# Mutating a nanobody against a DUF4625 protein

The target was a DUF4625 domain-containing protein from Hyunsoonleella.

Target sequence: MMSLKFITPLFLFILLFTHCANDDMPEEAVEIRLSNVSQFDYKNITVNSTNFEDLEAGKTSTYKTFDLAYRYGFVELEIDGATYTIQPIDYVGETPLKKGKYTYQIDANDSMEQYGKLILIFVED

Starting nanobody, numbered sequentially along its chain: QVQLVESGGGLVQAGGSLRLSCAASGSSISSYHMGWYRQAPGKQREVVATSTTSGRTNYADSVKGRFTISRDNDKNTVDLQMNNLKPEDTADYYCRAAGNSRWRGYLDYWGQGTQVTVSS

Structure prediction before any mutation:
Amino acid sequence: MMSLKFITPLFLFILLFTHCANDDMPEEAVEIRLSNVSQFDYKNITVNSTNFEDLEAGKTSTYKTFDLAYRYGFVELEIDGATYTIQPIDYVGETPLKKGKYTYQIDANDSMEQYGKLILIFVED
Amino acid sequence: QVQLVESGGGLVQAGGSLRLSCAASGSSISSYHMGWYRQAPGKQREVVATSTTSGRTNYADSVKGRFTISRDNDKNTVDLQMNNLKPEDTADYYCRAAGNSRWRGYLDYWGQGTQVTVSS
Repeated sequence: MMSLKFITPLFLFILLFTHCANDDMPEEAVEIRLSNVSQFDYKNITVNSTNFEDLEAGKTSTYKTFDLAYRYGFVELEIDGATYTIQPIDYVGETPLKKGKYTYQIDANDSMEQYGKLILIFVED
Repeated sequence: QVQLVESGGGLVQAGGSLRLSCAASGSSISSYHMGWYRQAPGKQREVVATSTTSGRTNYADSVKGRFTISRDNDKNTVDLQMNNLKPEDTADYYCRAAGNSRWRGYLDYWGQGTQVTVSS
């Protein structure tokens, strides 16, 4: 007669694990947000390995935390169903960003070339 | 490989006008996001106006309607027309060219600056 009372603690641990994952973000990490300074809406945005929310023309995203970042990085997104990319070859001569807040402003020109459309402007916040 | 040289700064009375010019050499500005920035003593550098590669412009709220950025890809220049100047516009003004190259990564060039002083 010891059946249902012992199941409740296991569900509480599961719920705590899910909530704790959201509460563990560091306060003094490298934090980067995006700013869409183009006339185009950006969809399916990836910066390095981090997904960002879709970002309408003229809008700025929330900050996301990075373990390692530089004043530029890999950026891939869609404009009108086509994929556009900033692909770093390497980071030779660059120093990792110190803890702090930064903005990658992402502009887009009129080129239709995958690697020629996006322009990154680095901002320290 | 881009070099930027600002000119046109100086002393002007409040309500007056100045035109700053940024002359670029070494590469065409047609590939760069261009901007004018300023820094007053004891303050952080702030954006004043920008011109995208497609020619779209953006302005700080404090200068909207008074300042105009213009890009001339043929002359390789970016100018800032400053009208109705206020003492609060007193600062060092800097030209910036920012962009990325598939082969060289991030490209970020700054000029040496030109000083603007607006007397009351």

All structures and binding outcomes here were predicted by computation rather than measured.

## p.Ser54Thr, p.Asn100Gly and p.Gly105Gln

Following p.Ser54Thr in the binder's CDR2 loop and p.Asn100Gly and p.Gly105Gln in CDR3, the complex was predicted to be less stable than with the starting design. Neither nanobody could be placed reliably on the target, so contacts could not explain the difference. The starting design remained the current lead.

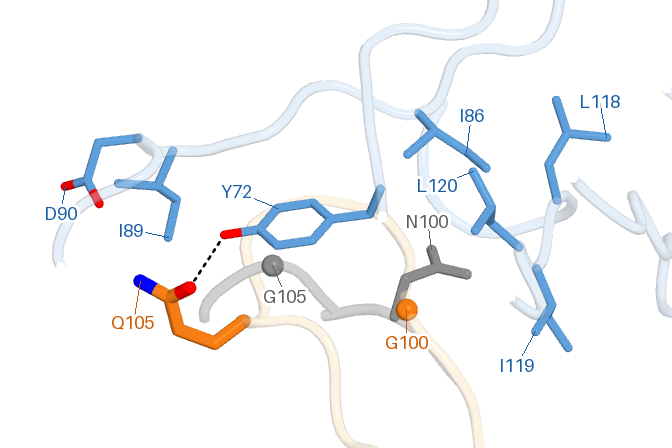
Close-up of p.Asn100Gly and p.Gly105Gln, with old side chains in gray, new ones in orange and target residues, including Tyr72, Ile86 and Leu118, in blue. In every panel, a dashed line is a polar contact in that particular model; only those that persist from model to model count as bonds in the text.

## p.Ala98Val

Carrying p.Ala98Val in CDR3, the nanobody was predicted to bind more strongly than the current lead. It now settled into a defined position, with Val98 against the target's strand residues Ile119 and Ile121. Valine's branched side chain plausibly reached a hydrophobic patch that alanine was too short to cover. This design became the current lead.

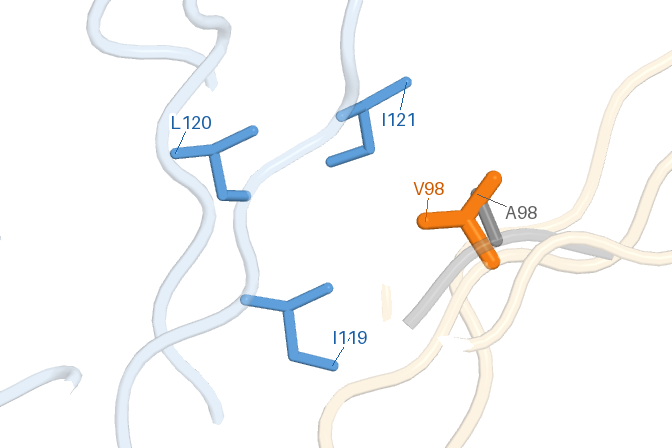
The p.Ala98Val mutation with target residues Ile119, Leu120 and Ile121.

## p.Val98Arg and p.Gly99Asp

Predicted binding by the design with p.Val98Arg and p.Gly99Asp in CDR3 trailed far behind that of the current lead. Val98 had rested on the target's Ile119 and Ile121, with Gly99 grazing Ile119, but the variant had no dependable placement. Charged side chains probably suited this nonpolar patch poorly, though neither mutation was tested alone.

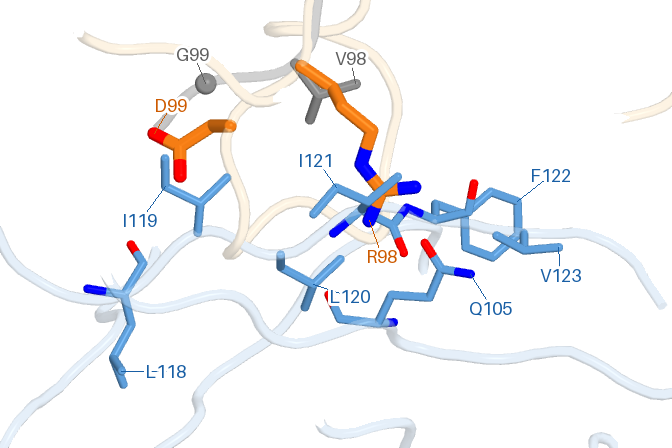
The p.Val98Arg and p.Gly99Asp variant laid onto the earlier design's pose, with target residues including Ile119 and Ile121.

## p.Ser54Lys and p.Gly99Tyr

Combining p.Ser54Lys with p.Gly99Tyr was expected to leave the nanobody far less able to bind than the current lead. Ser54 had touched the target's Gln39, and Gly99 had lain beside its Ile119. Afterwards the binding arrangement was uncertain. Tyrosine may have crowded a spot suited to glycine, but the lysine could also have contributed.

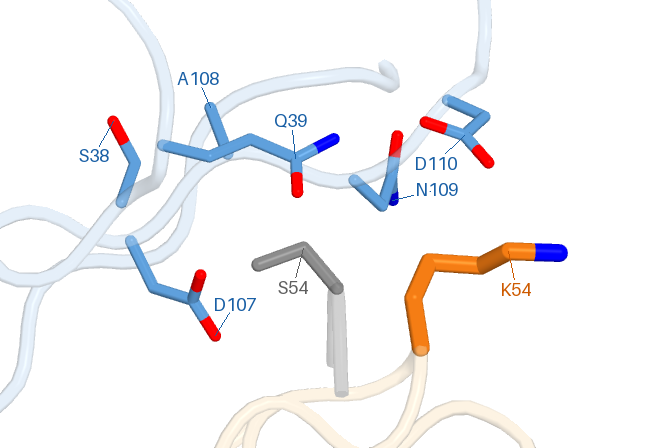
The p.Ser54Lys mutation with target residues including Gln39, Asp107 and Asn109.

## p.Arg102Ile

The prediction for p.Arg102Ile in CDR3 was a worse binder than the current lead. Arg102 had leaned on the target's Tyr115, whereas the isoleucine variant could not be positioned with confidence. A shorter, branched side chain may have been a poor substitute for arginine's flexible reach toward the ring.

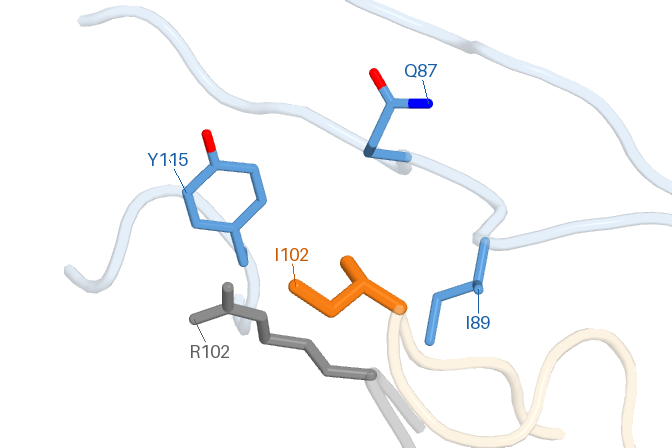
The p.Arg102Ile mutation with target residues Gln87, Ile89 and Tyr115.

## p.Ser54Ile and p.Arg102Gly

Following p.Ser54Ile and p.Arg102Gly, the modelled complex was less stable than the current lead's. Ile54 kept serine's contact with the target's Gln39. Gly102, however, gave up the target's Tyr115 and only brushed Ile86, Gln87 and Pro88. Losing the arginine side chain may have outweighed a new contact between binder Tyr106 and target Phe122, although the two mutations' effects were not separated.

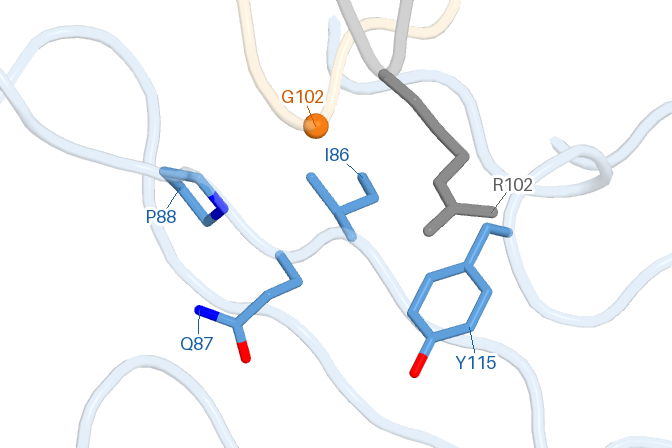
The p.Arg102Gly mutation with target residues Ile86, Gln87, Pro88 and Tyr115.

## p.His33Ile, p.Thr53Ser and p.Arg102Tyr

Carrying p.His33Ile in CDR1, p.Thr53Ser in CDR2 and p.Arg102Tyr in CDR3, the nanobody was predicted to be a far weaker binder than the current lead. His33 had sat against the target's Asp107 and Ile121, Thr53 had hydrogen-bonded to Asp107 and touched Asn109, and Arg102 had met Tyr115. With all three loops altered, no reliable arrangement emerged, and no single mutation could be blamed.

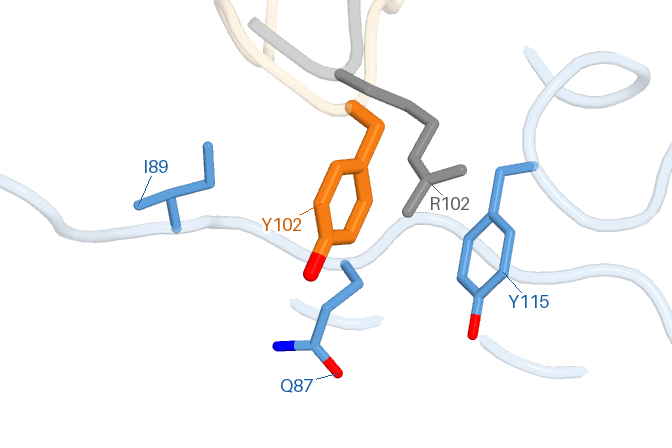
Close-up of p.Arg102Tyr, with the variant laid onto the earlier design's pose beside target residues Gln87, Ile89 and Tyr115.

## p.Ser54Asn

Computed binding by the p.Ser54Asn variant resembled that of the current lead. Serine had contacted the target's Gln39, while asparagine contacted Asn109. A small polar residue thus exchanged one amide neighbour for another, apparently an even trade. The mutation was not carried forward.

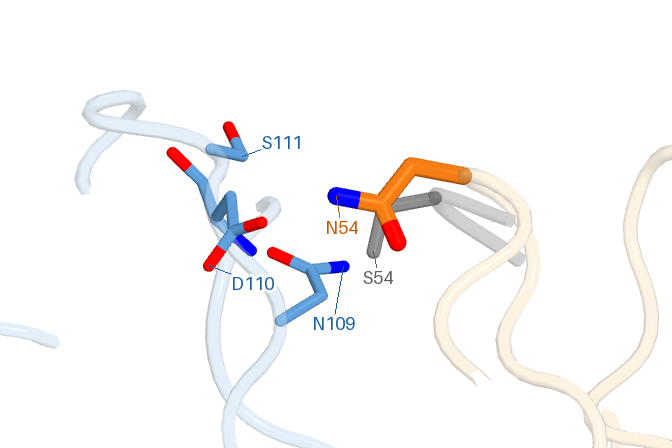
Close-up of p.Ser54Asn, with the old binder laid onto the new pose beside target residues Asn109, Asp110 and Ser111.

## p.Asn100Gln, p.Gly105Arg and p.Tyr106Ala

Together, p.Asn100Gln, p.Gly105Arg and p.Tyr106Ala in CDR3 were expected to leave the nanobody better able to bind than the current lead. Asn100 had only skimmed the target's Ile86, Leu118 and Ile119, while the longer Gln100 settled against Gly116. Gly105 had lacked a steady partner, but Arg105 lay against the target's Tyr72 and formed a salt bridge with Glu94, despite the like charge of nearby Arg71. Ala106 surrendered tyrosine's contacts with target Arg71 and Tyr72 and scarcely reached Leu120.

The binder's unchanged Ser101 also gained contact with the target's Ile86 and hydrogen bonds to the backbone of Leu118 and Leu120. This suggested that the loop had reseated as a whole, so the credit belonged to the set. All three mutations entered the current lead.

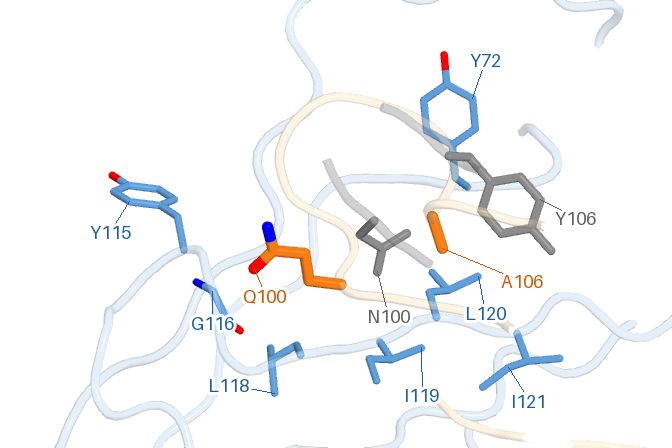
The p.Asn100Gln and p.Tyr106Ala mutations with target residues including Tyr72, Gly116 and Leu120.

## p.Ser31Arg and p.Arg96Leu

For p.Ser31Arg in CDR1 with p.Arg96Leu at the base of CDR3, the prediction was a worse binder than the current lead. Ser31 had made only glancing contact with the target's Asn109 and Ile119, whereas Arg31 pressed on Asn109 and Ser111 and formed a salt bridge with Asp110. Leu96 lost arginine's faint contact with target Ile121.

Elsewhere, binder His33 gained target Ile119, and binder Arg104 lost target Tyr72. These contacts did not clearly explain the decline, but a new salt bridge was evidently no guarantee of improvement.

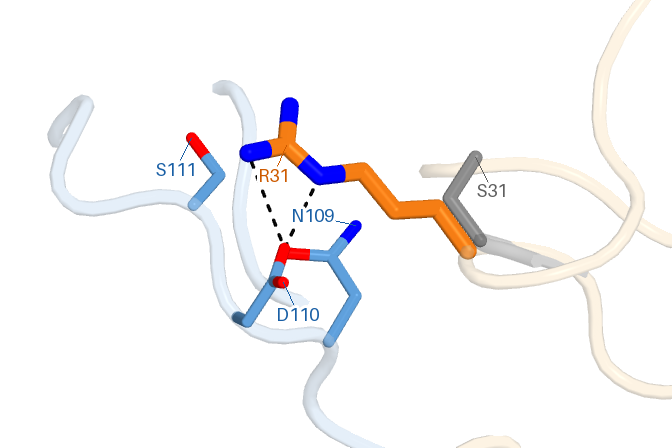
The p.Ser31Arg mutation with target residues Asn109, Asp110 and Ser111.

## p.Arg56Ile

Following p.Arg56Ile in CDR2, the complex was computed to be less stable than the current lead's. Arg56 had hydrogen-bonded to the backbone of the target's Ser38, while Ile56 simply rested against Gln39. An isoleucine side chain cannot donate a hydrogen bond, which probably accounted for the loss along this polar loop.

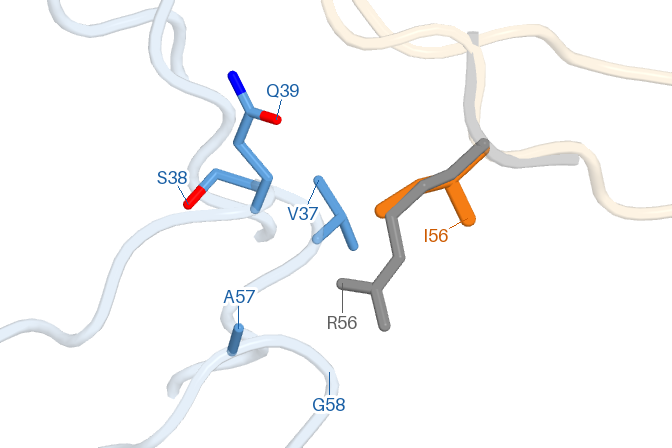
The p.Arg56Ile mutation with target residues including Val37, Ser38 and Gln39.

## p.His33Met

Carrying p.His33Met, the nanobody was predicted to bind more weakly than the current lead. His33 had both hydrogen-bonded to the target's Asp107 and nestled against Ile121. Methionine preserved only the nonpolar contact, suggesting that this position benefited from a side chain able to serve both neighbours.

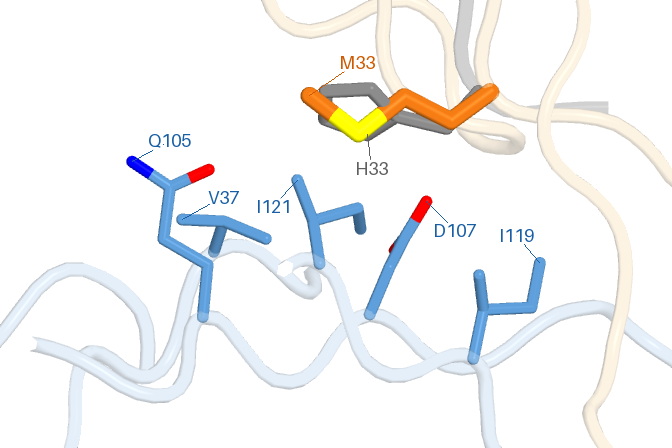
The p.His33Met mutation with target residues including Asp107, Ile119 and Ile121.

## p.Thr53Lys and p.Arg102Met

Modelled binding by the design with p.Thr53Lys and p.Arg102Met fell far short of the current lead's. Thr53 had hydrogen-bonded to the target's Asp107 through both backbone and side chain, bonded to the backbone of Ala108 and touched Asn109. Arg102 had by then paired its backbone with that of target Gln87.

The variant had no trustworthy placement. Lysine was perhaps too long for threonine's compact network, even with an acidic partner nearby, though the methionine's share was unknown.

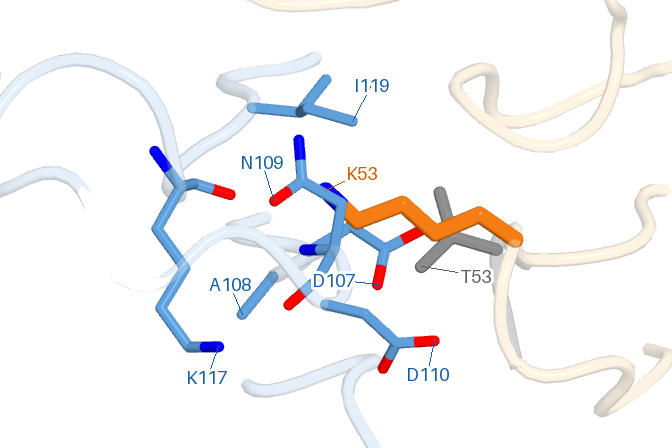
Close-up of p.Thr53Lys, with the variant laid onto the earlier design's pose beside target residues including Asp107, Ala108 and Asn109.

## p.Arg102Glu and p.Trp103Asp

The CDR3 pair p.Arg102Glu and p.Trp103Asp was expected to leave the nanobody far better able to bind than the current lead. The local contacts did not explain why. Glu102 lost the backbone bond to the target's Gln87 and lay against Glu113, a like charge. Asp103 hardly reached target Ile89, which tryptophan had both covered and bonded to through the backbone.

The benefit may have come from wider rearrangement. Binder Ser31 gained a backbone hydrogen bond to the target's Asn109, His33 reached Ile119, and Gln100 bonded to the backbone of Thr85, although Ser101 lost its hold on Ile86, Leu118 and Leu120. Both mutations joined the current lead, their individual effects unresolved.

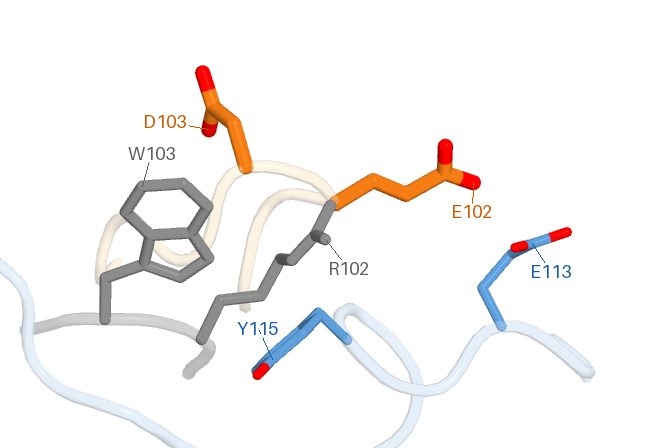
Close-up of p.Arg102Glu and p.Trp103Asp, with the old binder laid onto the new pose beside target residues Glu113 and Tyr115.

## p.Ser54Tyr, p.Gly99Lys and p.Asp103Glu

With p.Ser54Tyr, p.Gly99Lys and p.Asp103Glu, the computed verdict was a far worse binder than the current lead. Tyr54 still met the target's Gln39, Lys99 pressed on Ile119 where glycine had only grazed it, and Glu103 lost the light contact with Ile89.

Binder Ser31 gained packing against target Asn109, but Gln100 lost Gly116 and its bond to the Leu118 backbone, and Ala106 lost a contact it had acquired with Tyr72. A large residue at position 99 may have displaced CDR3, consistent with the earlier replacements of Gly99, though none was made alone.

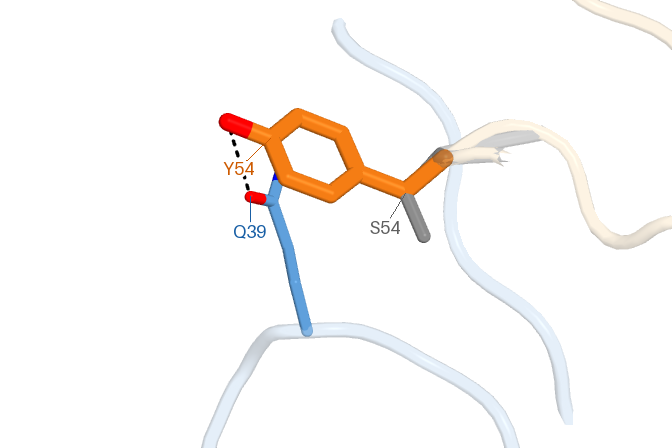
The p.Ser54Tyr mutation with target residue Gln39.

## p.Arg104Ala

Following p.Arg104Ala in CDR3, the predicted complex was far less stable than the current lead's. Arg104 had stretched across the target's Gln87, Ile89 and Tyr115, whereas alanine made only marginal contact with Tyr72, Ile86, Gln87 and Pro88. Since the arginine had formed no salt bridge, its value probably lay in its length and contact surface.

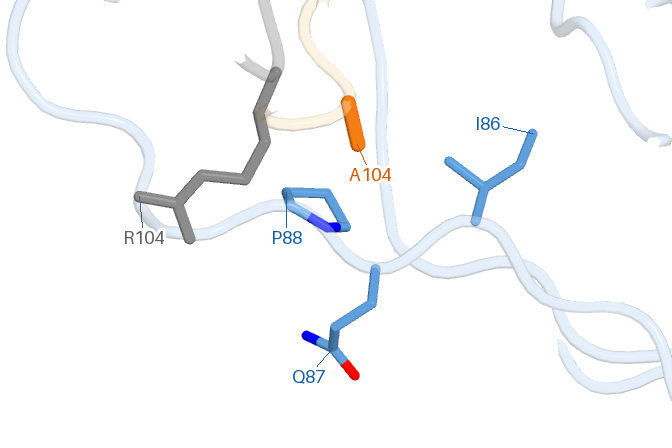
Close-up of p.Arg104Ala, with the old binder laid onto the new pose beside target residues Ile86, Gln87 and Pro88.

## The final design

The best design overall carried p.Ala98Val, p.Asn100Gln, p.Arg102Glu, p.Trp103Asp, p.Gly105Arg and p.Tyr106Ala, all in CDR3. It was predicted to bind far better than the starting nanobody, with a confidently modelled interface.

Final sequence: QVQLVESGGGLVQAGGSLRLSCAASGSSISSYHMGWYRQAPGKQREVVATSTTSGRTNYADSVKGRFTISRDNDKNTVDLQMNNLKPEDTADYYCRAVGQSEDRRALDYWGQGTQVTVSS

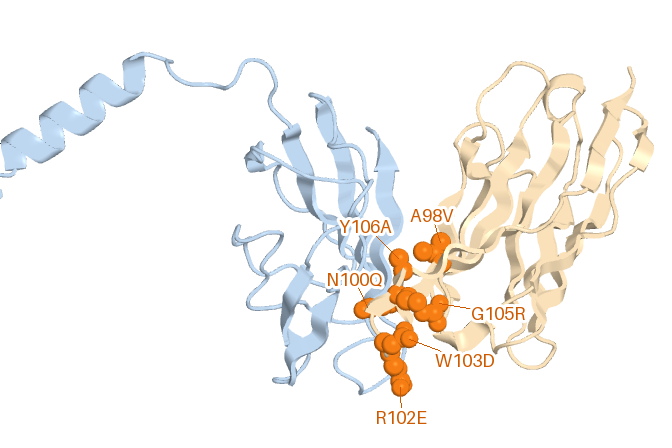
The whole final complex, with the target in pale blue, the binder in pale orange and side chains that differ from the start as orange spheres.

## What this target wanted from a binder

The predictions favored a compact hydrophobic residue, valine, at binder position 98 against the target's Ile119 and Ile121, with polar contacts nearby. Binder His33 linked that patch to target Asp107, the small hydroxyl-bearing Thr53 bonded to Asp107 and Ala108, and Arg56 supplied a hydrogen bond to the Ser38 backbone. Serine sufficed at binder positions 31 and 54.

In CDR3, they favored a long arginine at 104 across the target's Gln87, Ile89 and Tyr115. Glutamine at 100, bonding to the backbone of target Thr85 and Leu118, was favored as part of a set with Arg105 and the small Ala106. The acidic residues at 102 and 103 were likewise supported only as a pair.

The predictions argued against nonpolar replacements at binder positions 33 and 56, and against trimming Arg104. More tentatively, because those mutations came in combinations, they discouraged charge at 98, a long side chain at 53 and replacing Gly99.